The starting design is a 78-residue minibinder that lays its first helix across the strands of a bacterial DUF2283 domain-containing protein, while its own second and third strands supply further contacts. Every structure and effect described here is computed, and none rests on a binding measurement.

Target sequence: MDAISILQKSEQVSWDYDDEADVLYVSIGEPLPAVGVDIGDGMVLRYDETHNALVGLTVVGLRARLQQELNPTKG

Starting binder: MEKLYRLEFKVKSIEEKRKVIIVLNKEIGKEGGKPLSLKFDKKERIFYANIFTEDLNILLSILKKYGVKYEKVEELPQ

Backbone model:
């Protein structure tokens, strides 16, 4: 199995943050059908089996996770 | 023999919206569902999802398992 392509320099990267739902969507290239791979900690990788490439990342609970790390029980 | 389906989800609360997002992003892929696009209409509060799957019934069973209700399902051409 060849190495999984993560990001080509010529590919366009975009993002969208859904503030209401607290979800960050990161997209690499044009929209393509892709398998969602849940890697835990609120992160889902979007993998394109045809091209053996990462085509996106979704982070659930972005603000909440940051807040937890900045003030994890410092008391 | 993957086919493309358009699903619509009317959500009445932020909690319902979050559940739809989570199930579509984390759960349907475990059984081969492949989202092409996920869009939310803020005015109508409808989530639109275009999803490739080899078996629509498997996709719908996942939605039912997690309590995600859809208003419409249609197969898109090609």
């Amino acid at each position: 199995m060849d190495a999984i392509s993560i990001l080509q320099k010529s590919e366009q990267v975009s993002w969208d943050y859904d503030d209401e739902a607290d979800v960050l969507y990161v997209s690499i290239g044009e929209p393509l059908p892709a398998v969602g791979v849940d890697i835990g900690d609120g992160m889902v990788l979007r993998y394109d089996e045809t091209h053996n490439a990462l085509v996106g990342l979704t982070v659930v609970g972005l603000r909440a996770r940051l807040q937890q790390e900045l003030n994890p029980t410092k008391g | 023999m993957e086919k493309l389906y358009r699903l619509e989800f009317k959500v009445k609360s932020i909690e319902e919206k979050r559940k739809v997002i989570i199930v579509l992003n984390k759960e349907i892929g475990k059984e081969g569902g492949k989202p092409l696009s996920l869009k939310f209409d803020k005015k109508e509060r409808i989530f639109y999802a275009n999803i490739f799957t080899e078996d629509l019934n498997i996709l719908l069973s996942i939605l039912k398992k997690y309590g995600v209700k859809y208003e419409k399902v249609e197969e898109l051409p090609q």

Along the binder's helix, Ile14, Lys17 and Arg18 meet the target's Asp18, Glu20 and Ala21. Binder Ile21 and Ile22 cover target valines, and binder Asn25 and Lys26 make polar contacts. From the binder's strands, Lys34, Leu36 and Phe52 rest on the target stretch from Pro31 to Val35, and Arg45 forms a salt bridge with target Glu20.

Round 1 mutates binder lysine 30 to isoleucine, at a helix position that only grazes target Asp38. The variant scores about level with the start, which remains the incumbent, the best design so far. Ile30 rests against target Val35, but this nonpolar contact seems to add little.

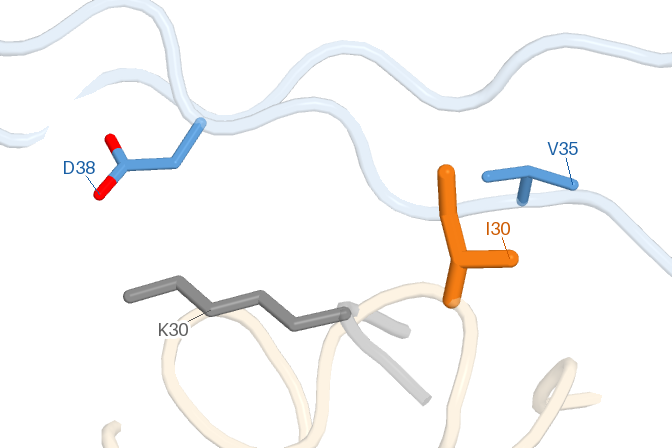
Lysine 30 to isoleucine, with the old side chain in gray, the new one in orange and target Val35 and Asp38 in blue. Throughout, dashed lines are the polar contacts of just the one model drawn; the text counts only contacts that most of the models share.

Round 2 changes isoleucine 14 to leucine, where the binder's helix leans on target Glu20. Predicted affinity is essentially unchanged, and the incumbent stays. Leucine makes the same contact, as suits a side chain of equal size, although binder Arg18 loses its hydrogen bond to the backbone of target Ala21.

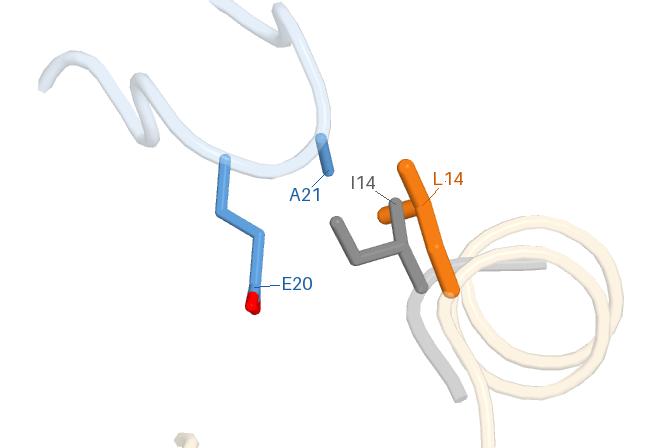
Isoleucine 14 to leucine, beside target Glu20 and Ala21.

In round 3 the mutation is isoleucine 21 to tyrosine, replacing a binder helix residue that sits against target Val23. The variant is predicted to bind far more tightly and becomes the incumbent. Tyr21 keeps that contact, extends over target Asp18 and Ala21, and hydrogen-bonds to Asp18. The ring probably suits the nonpolar surface while carrying its hydroxyl out to the acidic edge. Elsewhere, binder Asn25 settles against target Val44 and Thr58, and binder Lys26 against target Asp38, while the backbone of binder Pro35 loses a hydrogen bond to target Arg46.

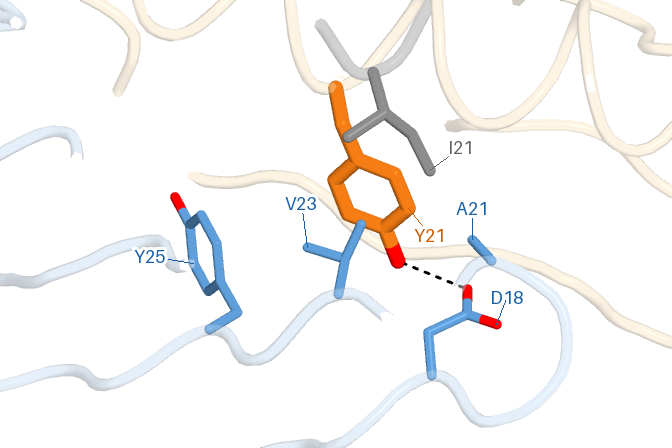
Isoleucine 21 to tyrosine, among target Asp18, Ala21, Val23 and Tyr25.

Round 4, with Tyr21 in place, takes binder arginine 18 to asparagine. The arginine reaches from the helix to lie against target Ala21 and hydrogen-bond to its backbone. The mutation is expected to reduce affinity greatly. The variant cannot be placed reliably on the target, so its contacts are unknown, but asparagine may be too short to reach that loop.

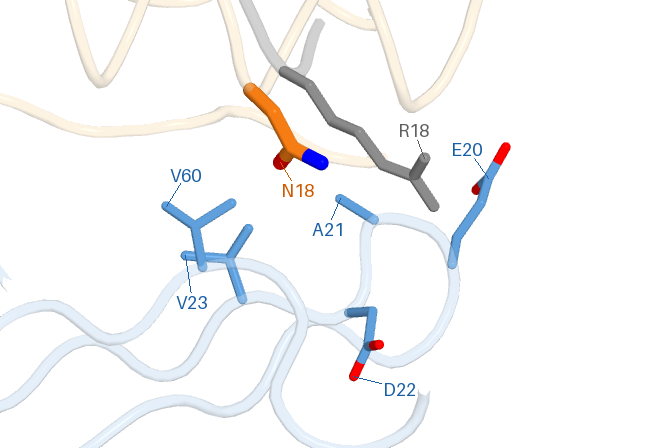
Arginine 18 to asparagine, near target Glu20, Ala21, Asp22, Val23 and Val60.

Round 5 converts binder asparagine 25 to methionine. This helix residue touches target Val44 and Thr58 and shares a hydrogen bond with the threonine. The result scores far below the incumbent. No dependable binding arrangement emerges; plausibly, the site favors a compact polar amide over a longer, nonpolar chain.

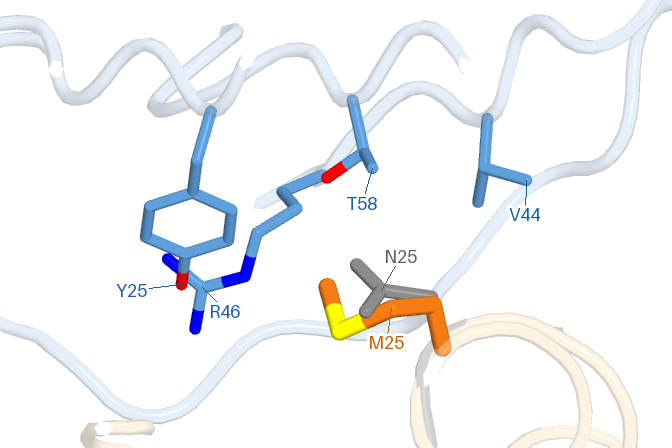
Asparagine 25 to methionine, with target Tyr25, Val44, Arg46 and Thr58.

Round 6 moves one step along the binder's helix, changing lysine 26 to asparagine. The lysine lies against target Val44 and Asp38, forming a salt bridge with the latter. This variant is predicted to bind far more weakly. Its position on the target is uncertain, though losing both the positive charge and the long aliphatic stem is a likely cause.

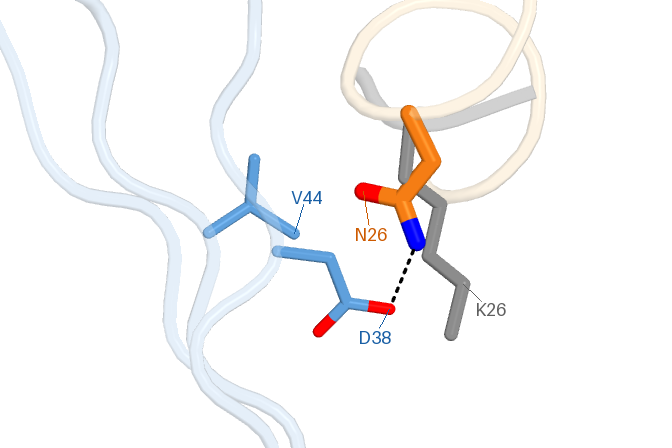
Lysine 26 to asparagine, beside target Asp38 and Val44.

Round 7 mutates binder asparagine 25 to phenylalanine, again replacing the amide that meets target Val44 and Thr58. The variant scores below the incumbent. The ring lies on target Tyr25 and Arg46 instead, which apparently does not repay the lost hydrogen bond to Thr58. Binder Pro35 also trades its backbone bond with target Ala34 for one with Arg46, and binder Lys30 loses the contacts it has in the incumbent with target Val35 and Glu49.

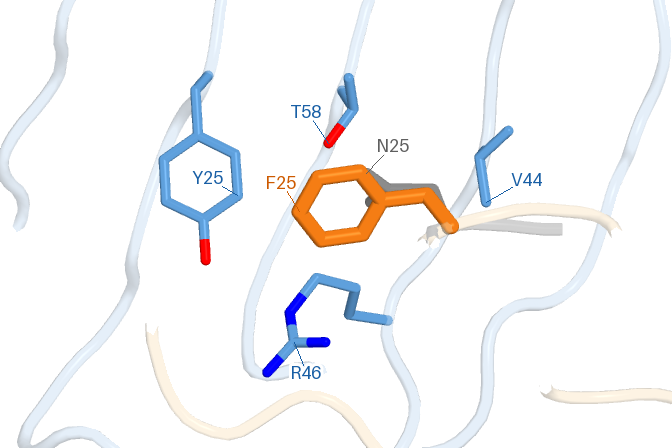
Asparagine 25 to phenylalanine, among target Tyr25, Val44, Arg46 and Thr58.

Round 8 turns to the binder's second strand with leucine 36 to tyrosine. The leucine nestles against the target loop of Pro31, Leu32 and Pro33. The change is expected to reduce affinity. Tyrosine touches the same residues, so the local contacts do not explain the result; farther away, binder Lys30 again parts from target Val35 and Glu49.

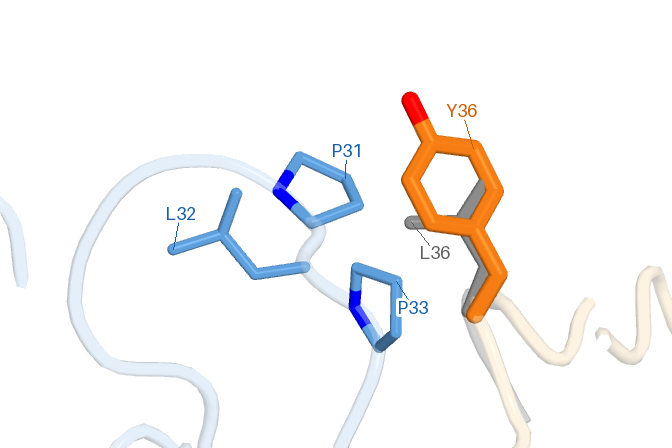
Leucine 36 to tyrosine, at target Pro31, Leu32 and Pro33.

In round 9, the mutation of binder isoleucine 22 to arginine replaces the helix side chain covering target Val60. The design is predicted to bind more weakly. Arg22 finds no lasting partner, and binder Asn25 slips off target Val44. A valine offers nothing to a charged group, so the hydrophobic isoleucine is probably the closer match.

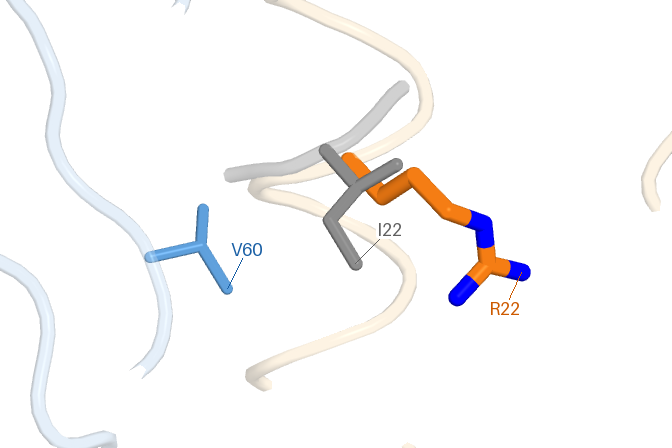
Isoleucine 22 to arginine, near target Val60.

Round 10 takes phenylalanine 52 to glycine in the binder's third strand, where the ring rests on target Pro33. It scores below the incumbent. Glycine makes no consistent contact with the target. Aromatic rings stack well on proline, and removing this one likely costs that packing and may loosen the strand too.

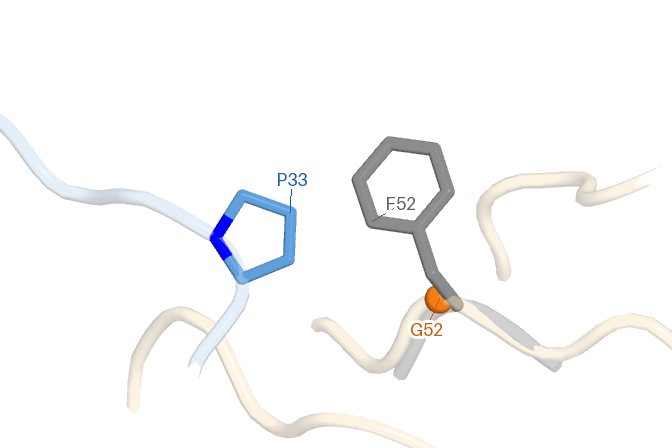
Phenylalanine 52 to glycine, beside target Pro33.

Round 11 changes binder lysine 26 to tyrosine, at the position that pairs with target Asp38 and touches Val44. Affinity is expected to fall. Tyr26 retains only the Val44 contact, and binder Lys30 loses its hold on target Val35 and Glu49. The inference is that nonpolar contact at position 26 cannot stand in for the salt bridge.

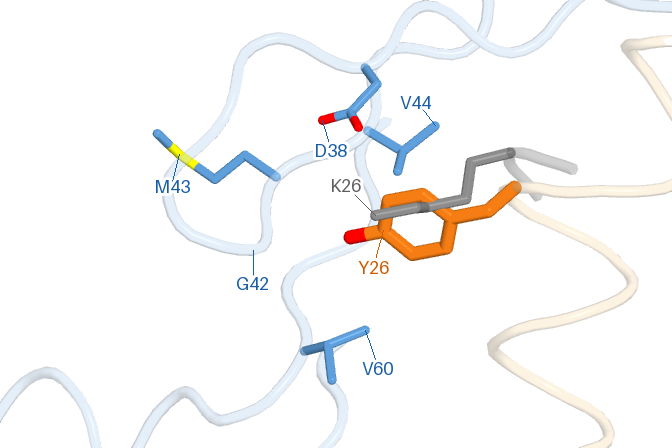
Lysine 26 to tyrosine, with target Asp38, Gly42, Met43, Val44 and Val60.

Round 12 mutates proline 35 to leucine in the binder's second strand, where the proline shares a backbone-to-backbone hydrogen bond with target Ala34. The mutation is expected to enhance affinity, and Leu35 joins Tyr21 in the incumbent. The backbone bond persists, and binder Asn25 gains a hydrogen bond to target Arg46. Proline restricts the backbone and lacks an amide hydrogen, so leucine may allow a more regular strand. Binder Lys30 loses its contacts with target Val35 and Glu49 here as well, which suggests they are dispensable.

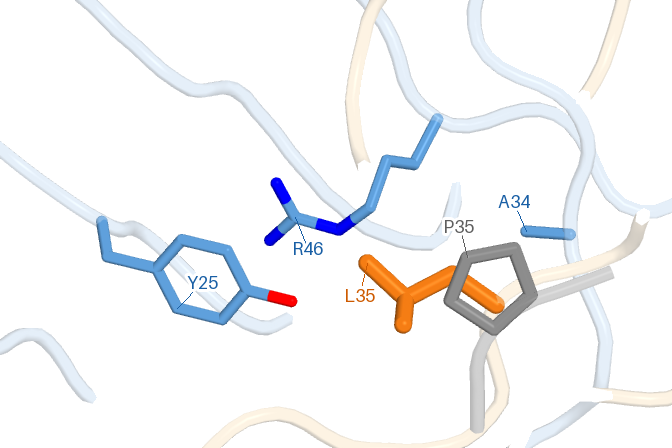
Proline 35 to leucine, near target Tyr25, Ala34 and Arg46.

Round 13 changes glycine 33 to isoleucine, in a binder loop that just brushes target Ala34 and Val35. The variant scores above the incumbent and replaces it, carrying Ile33 forward. Isoleucine makes equally faint contact, and binder Lys26 comes off target Val44, so the contacts leave the gain unexplained. One possibility is that replacing glycine steadies the loop leading into the strand.

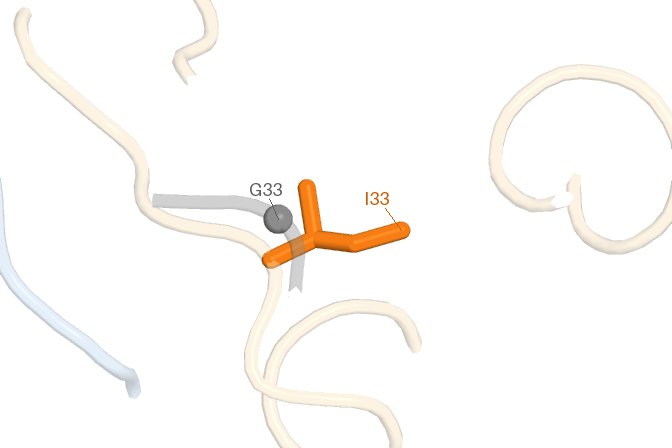
Glycine 33 to isoleucine, with no target residue near enough to be drawn.

Round 14 converts binder asparagine 25 to tryptophan. The asparagine now hydrogen-bonds to both Arg46 and Thr58 of the target and sits against the threonine. This design is predicted to bind far more weakly. The indole spreads over target Val23, Tyr25 and Thr58 but makes neither hydrogen bond. Although the backbone of binder Leu35 gains a bond to Arg46, binder Lys17 loses packing against target Asp18 and Ala21, and binder Ile22 leaves target Val60. The bulky ring probably disturbs the seating of the helix.

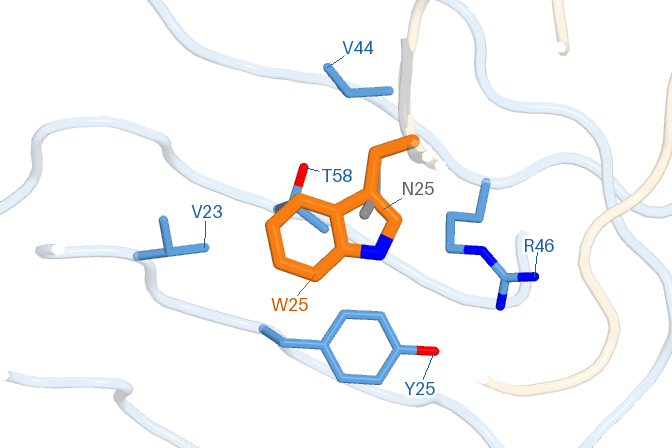
Asparagine 25 to tryptophan, among target Val23, Tyr25, Val44, Arg46 and Thr58.

Round 15 takes binder leucine 35 to glycine, at the strand position whose backbone bonds to target Ala34. The variant scores far below the incumbent, and no trustworthy placement is found for it. Glycine has an amide hydrogen just as leucine does, so merely avoiding proline is not enough. Leucine's advantage more likely lies in supporting a strand shape, which flexible glycine does poorly.

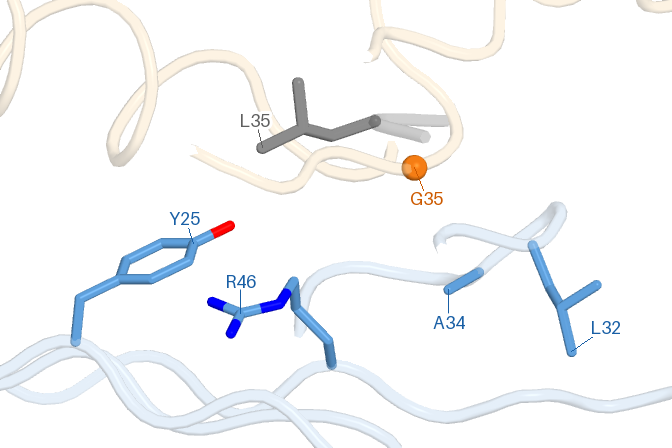
Leucine 35 to glycine, with target Tyr25, Leu32, Ala34 and Arg46.

Round 16 mutates binder arginine 18 to isoleucine, replacing the side chain that touches target Ala21 and bonds to its backbone. A large reduction in affinity is expected. The modelled complex is too uncertain to read contacts from. Since neither a short polar residue nor a hydrophobic one substitutes, the position seems to need both reach and a hydrogen-bond donor.

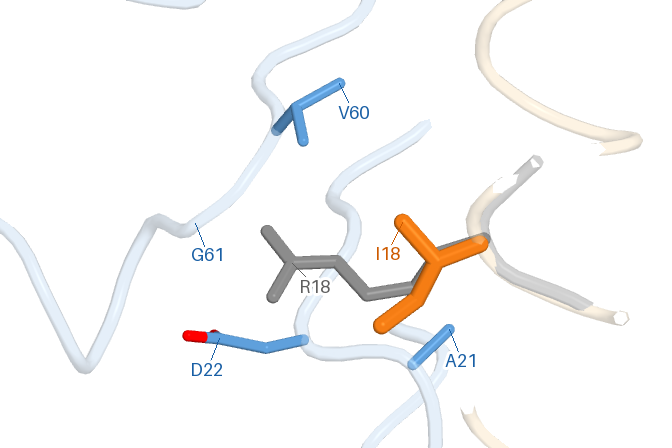
Arginine 18 to isoleucine, with the variant overlaid on the earlier design's pose, near target Ala21, Asp22, Val60 and Gly61.

In round 17 the mutation is binder phenylalanine 52 to aspartate, exchanging the ring that lies on target Pro33. The variant is predicted to bind more weakly. Asp52 still touches the proline, but a small charged group is presumably a poor substitute for a broad nonpolar face, in keeping with the glycine result at this position.

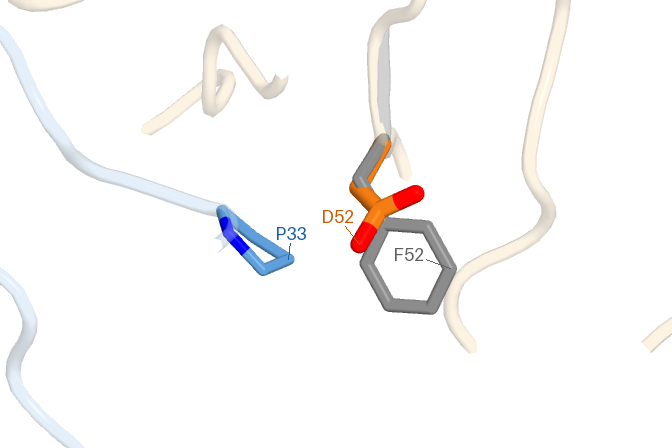
Phenylalanine 52 to aspartate, next to target Pro33.

Round 18 changes binder tyrosine 21 to arginine. The tyrosine covers target Asp18, Ala21 and Val23 and hydrogen-bonds to the aspartate. The result scores far below the incumbent. Arg21 looks well connected: it touches target Asp18, Val23 and Tyr25, with a salt bridge to the first and a hydrogen bond to the last, and binder Lys17, Asn25 and Lys26 pick up contacts too. However, target Ala21 loses its packing against binder positions 17, 18 and 21, and Lys17 no longer lies against target Asp18. Snug coverage of this patch appears to matter more than added polar links.

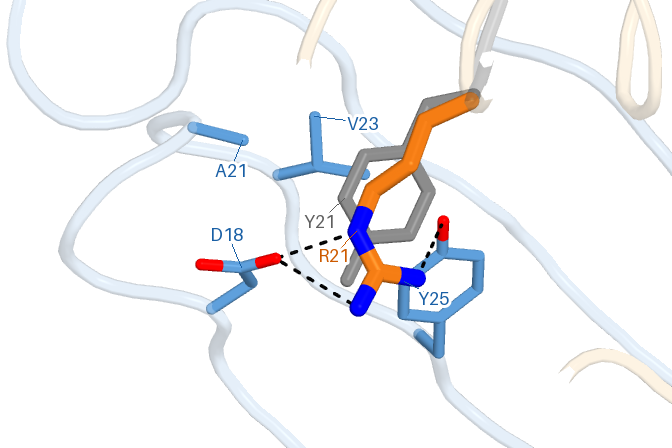
Tyrosine 21 to arginine, among target Asp18, Ala21, Val23 and Tyr25.

Round 19 mutates binder lysine 26 to serine, where the lysine rests against target Asp38 in a salt bridge. This is expected to reduce affinity, and the incumbent stays. Ser26 touches target Val44 but leaves Asp38 behind. Asparagine, tyrosine and serine differ widely in size, so their shared lack of positive charge is the simplest explanation.

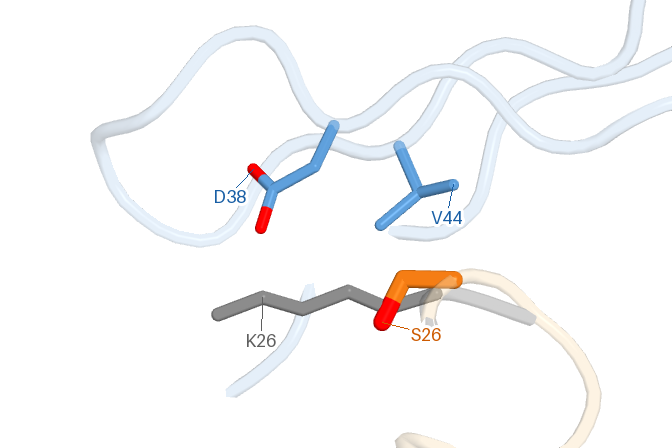
Lysine 26 to serine, beside target Asp38 and Val44.

The best design of the series is the incumbent from round 13, which combines isoleucine 21 to tyrosine, glycine 33 to isoleucine and proline 35 to leucine. It is predicted to bind far more tightly than the start, and its interface is modelled with confidence.

Final binder: MEKLYRLEFKVKSIEEKRKVYIVLNKEIGKEGIKLLSLKFDKKERIFYANIFTEDLNILLSILKKYGVKYEKVEELPQ

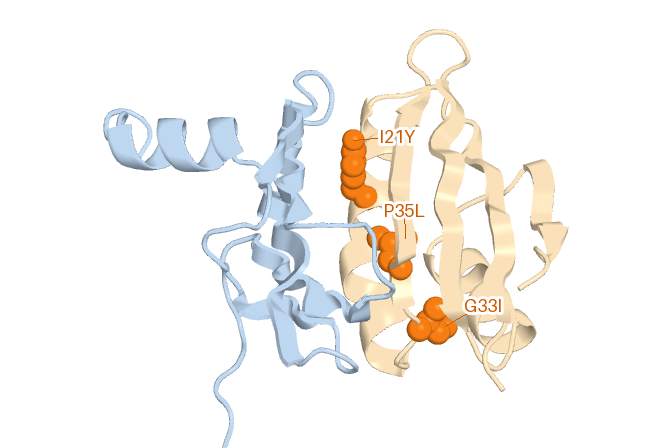
The whole final complex, with the target in pale blue, the binder in pale orange and the side chains that differ from the start as orange spheres.

For this target, the predictions favor a binder helix that closely covers the target's Asp18 to Val23 patch. That means tyrosine at binder position 21, offering a ring and a hydroxyl, and arginine at 18, reaching the backbone of target Ala21. Further along the helix they favor hydrophobic isoleucine at 22 over target Val60, compact asparagine at 25 bonding to target Arg46 and Thr58, and positively charged lysine at 26 opposite target Asp38. Binder Lys17 and Arg45 also form salt bridges, though no variant tests them.

On the binder's strands, the predictions prefer leucine at 35, where the backbone pairs with target Ala34, and leucine at 36 and phenylalanine at 52 against the target loop around Pro33. Isoleucine is preferred to glycine at binder loop position 33, while positions 14 and 30 each tolerate the one substitution tried. The changes to avoid in the binder, by these predictions, are shortening 18, putting arginine at 21 or 22, placing large hydrophobic groups at 25, removing the charge at 26, using glycine or proline at 35 or tyrosine at 36, and stripping the ring from 52.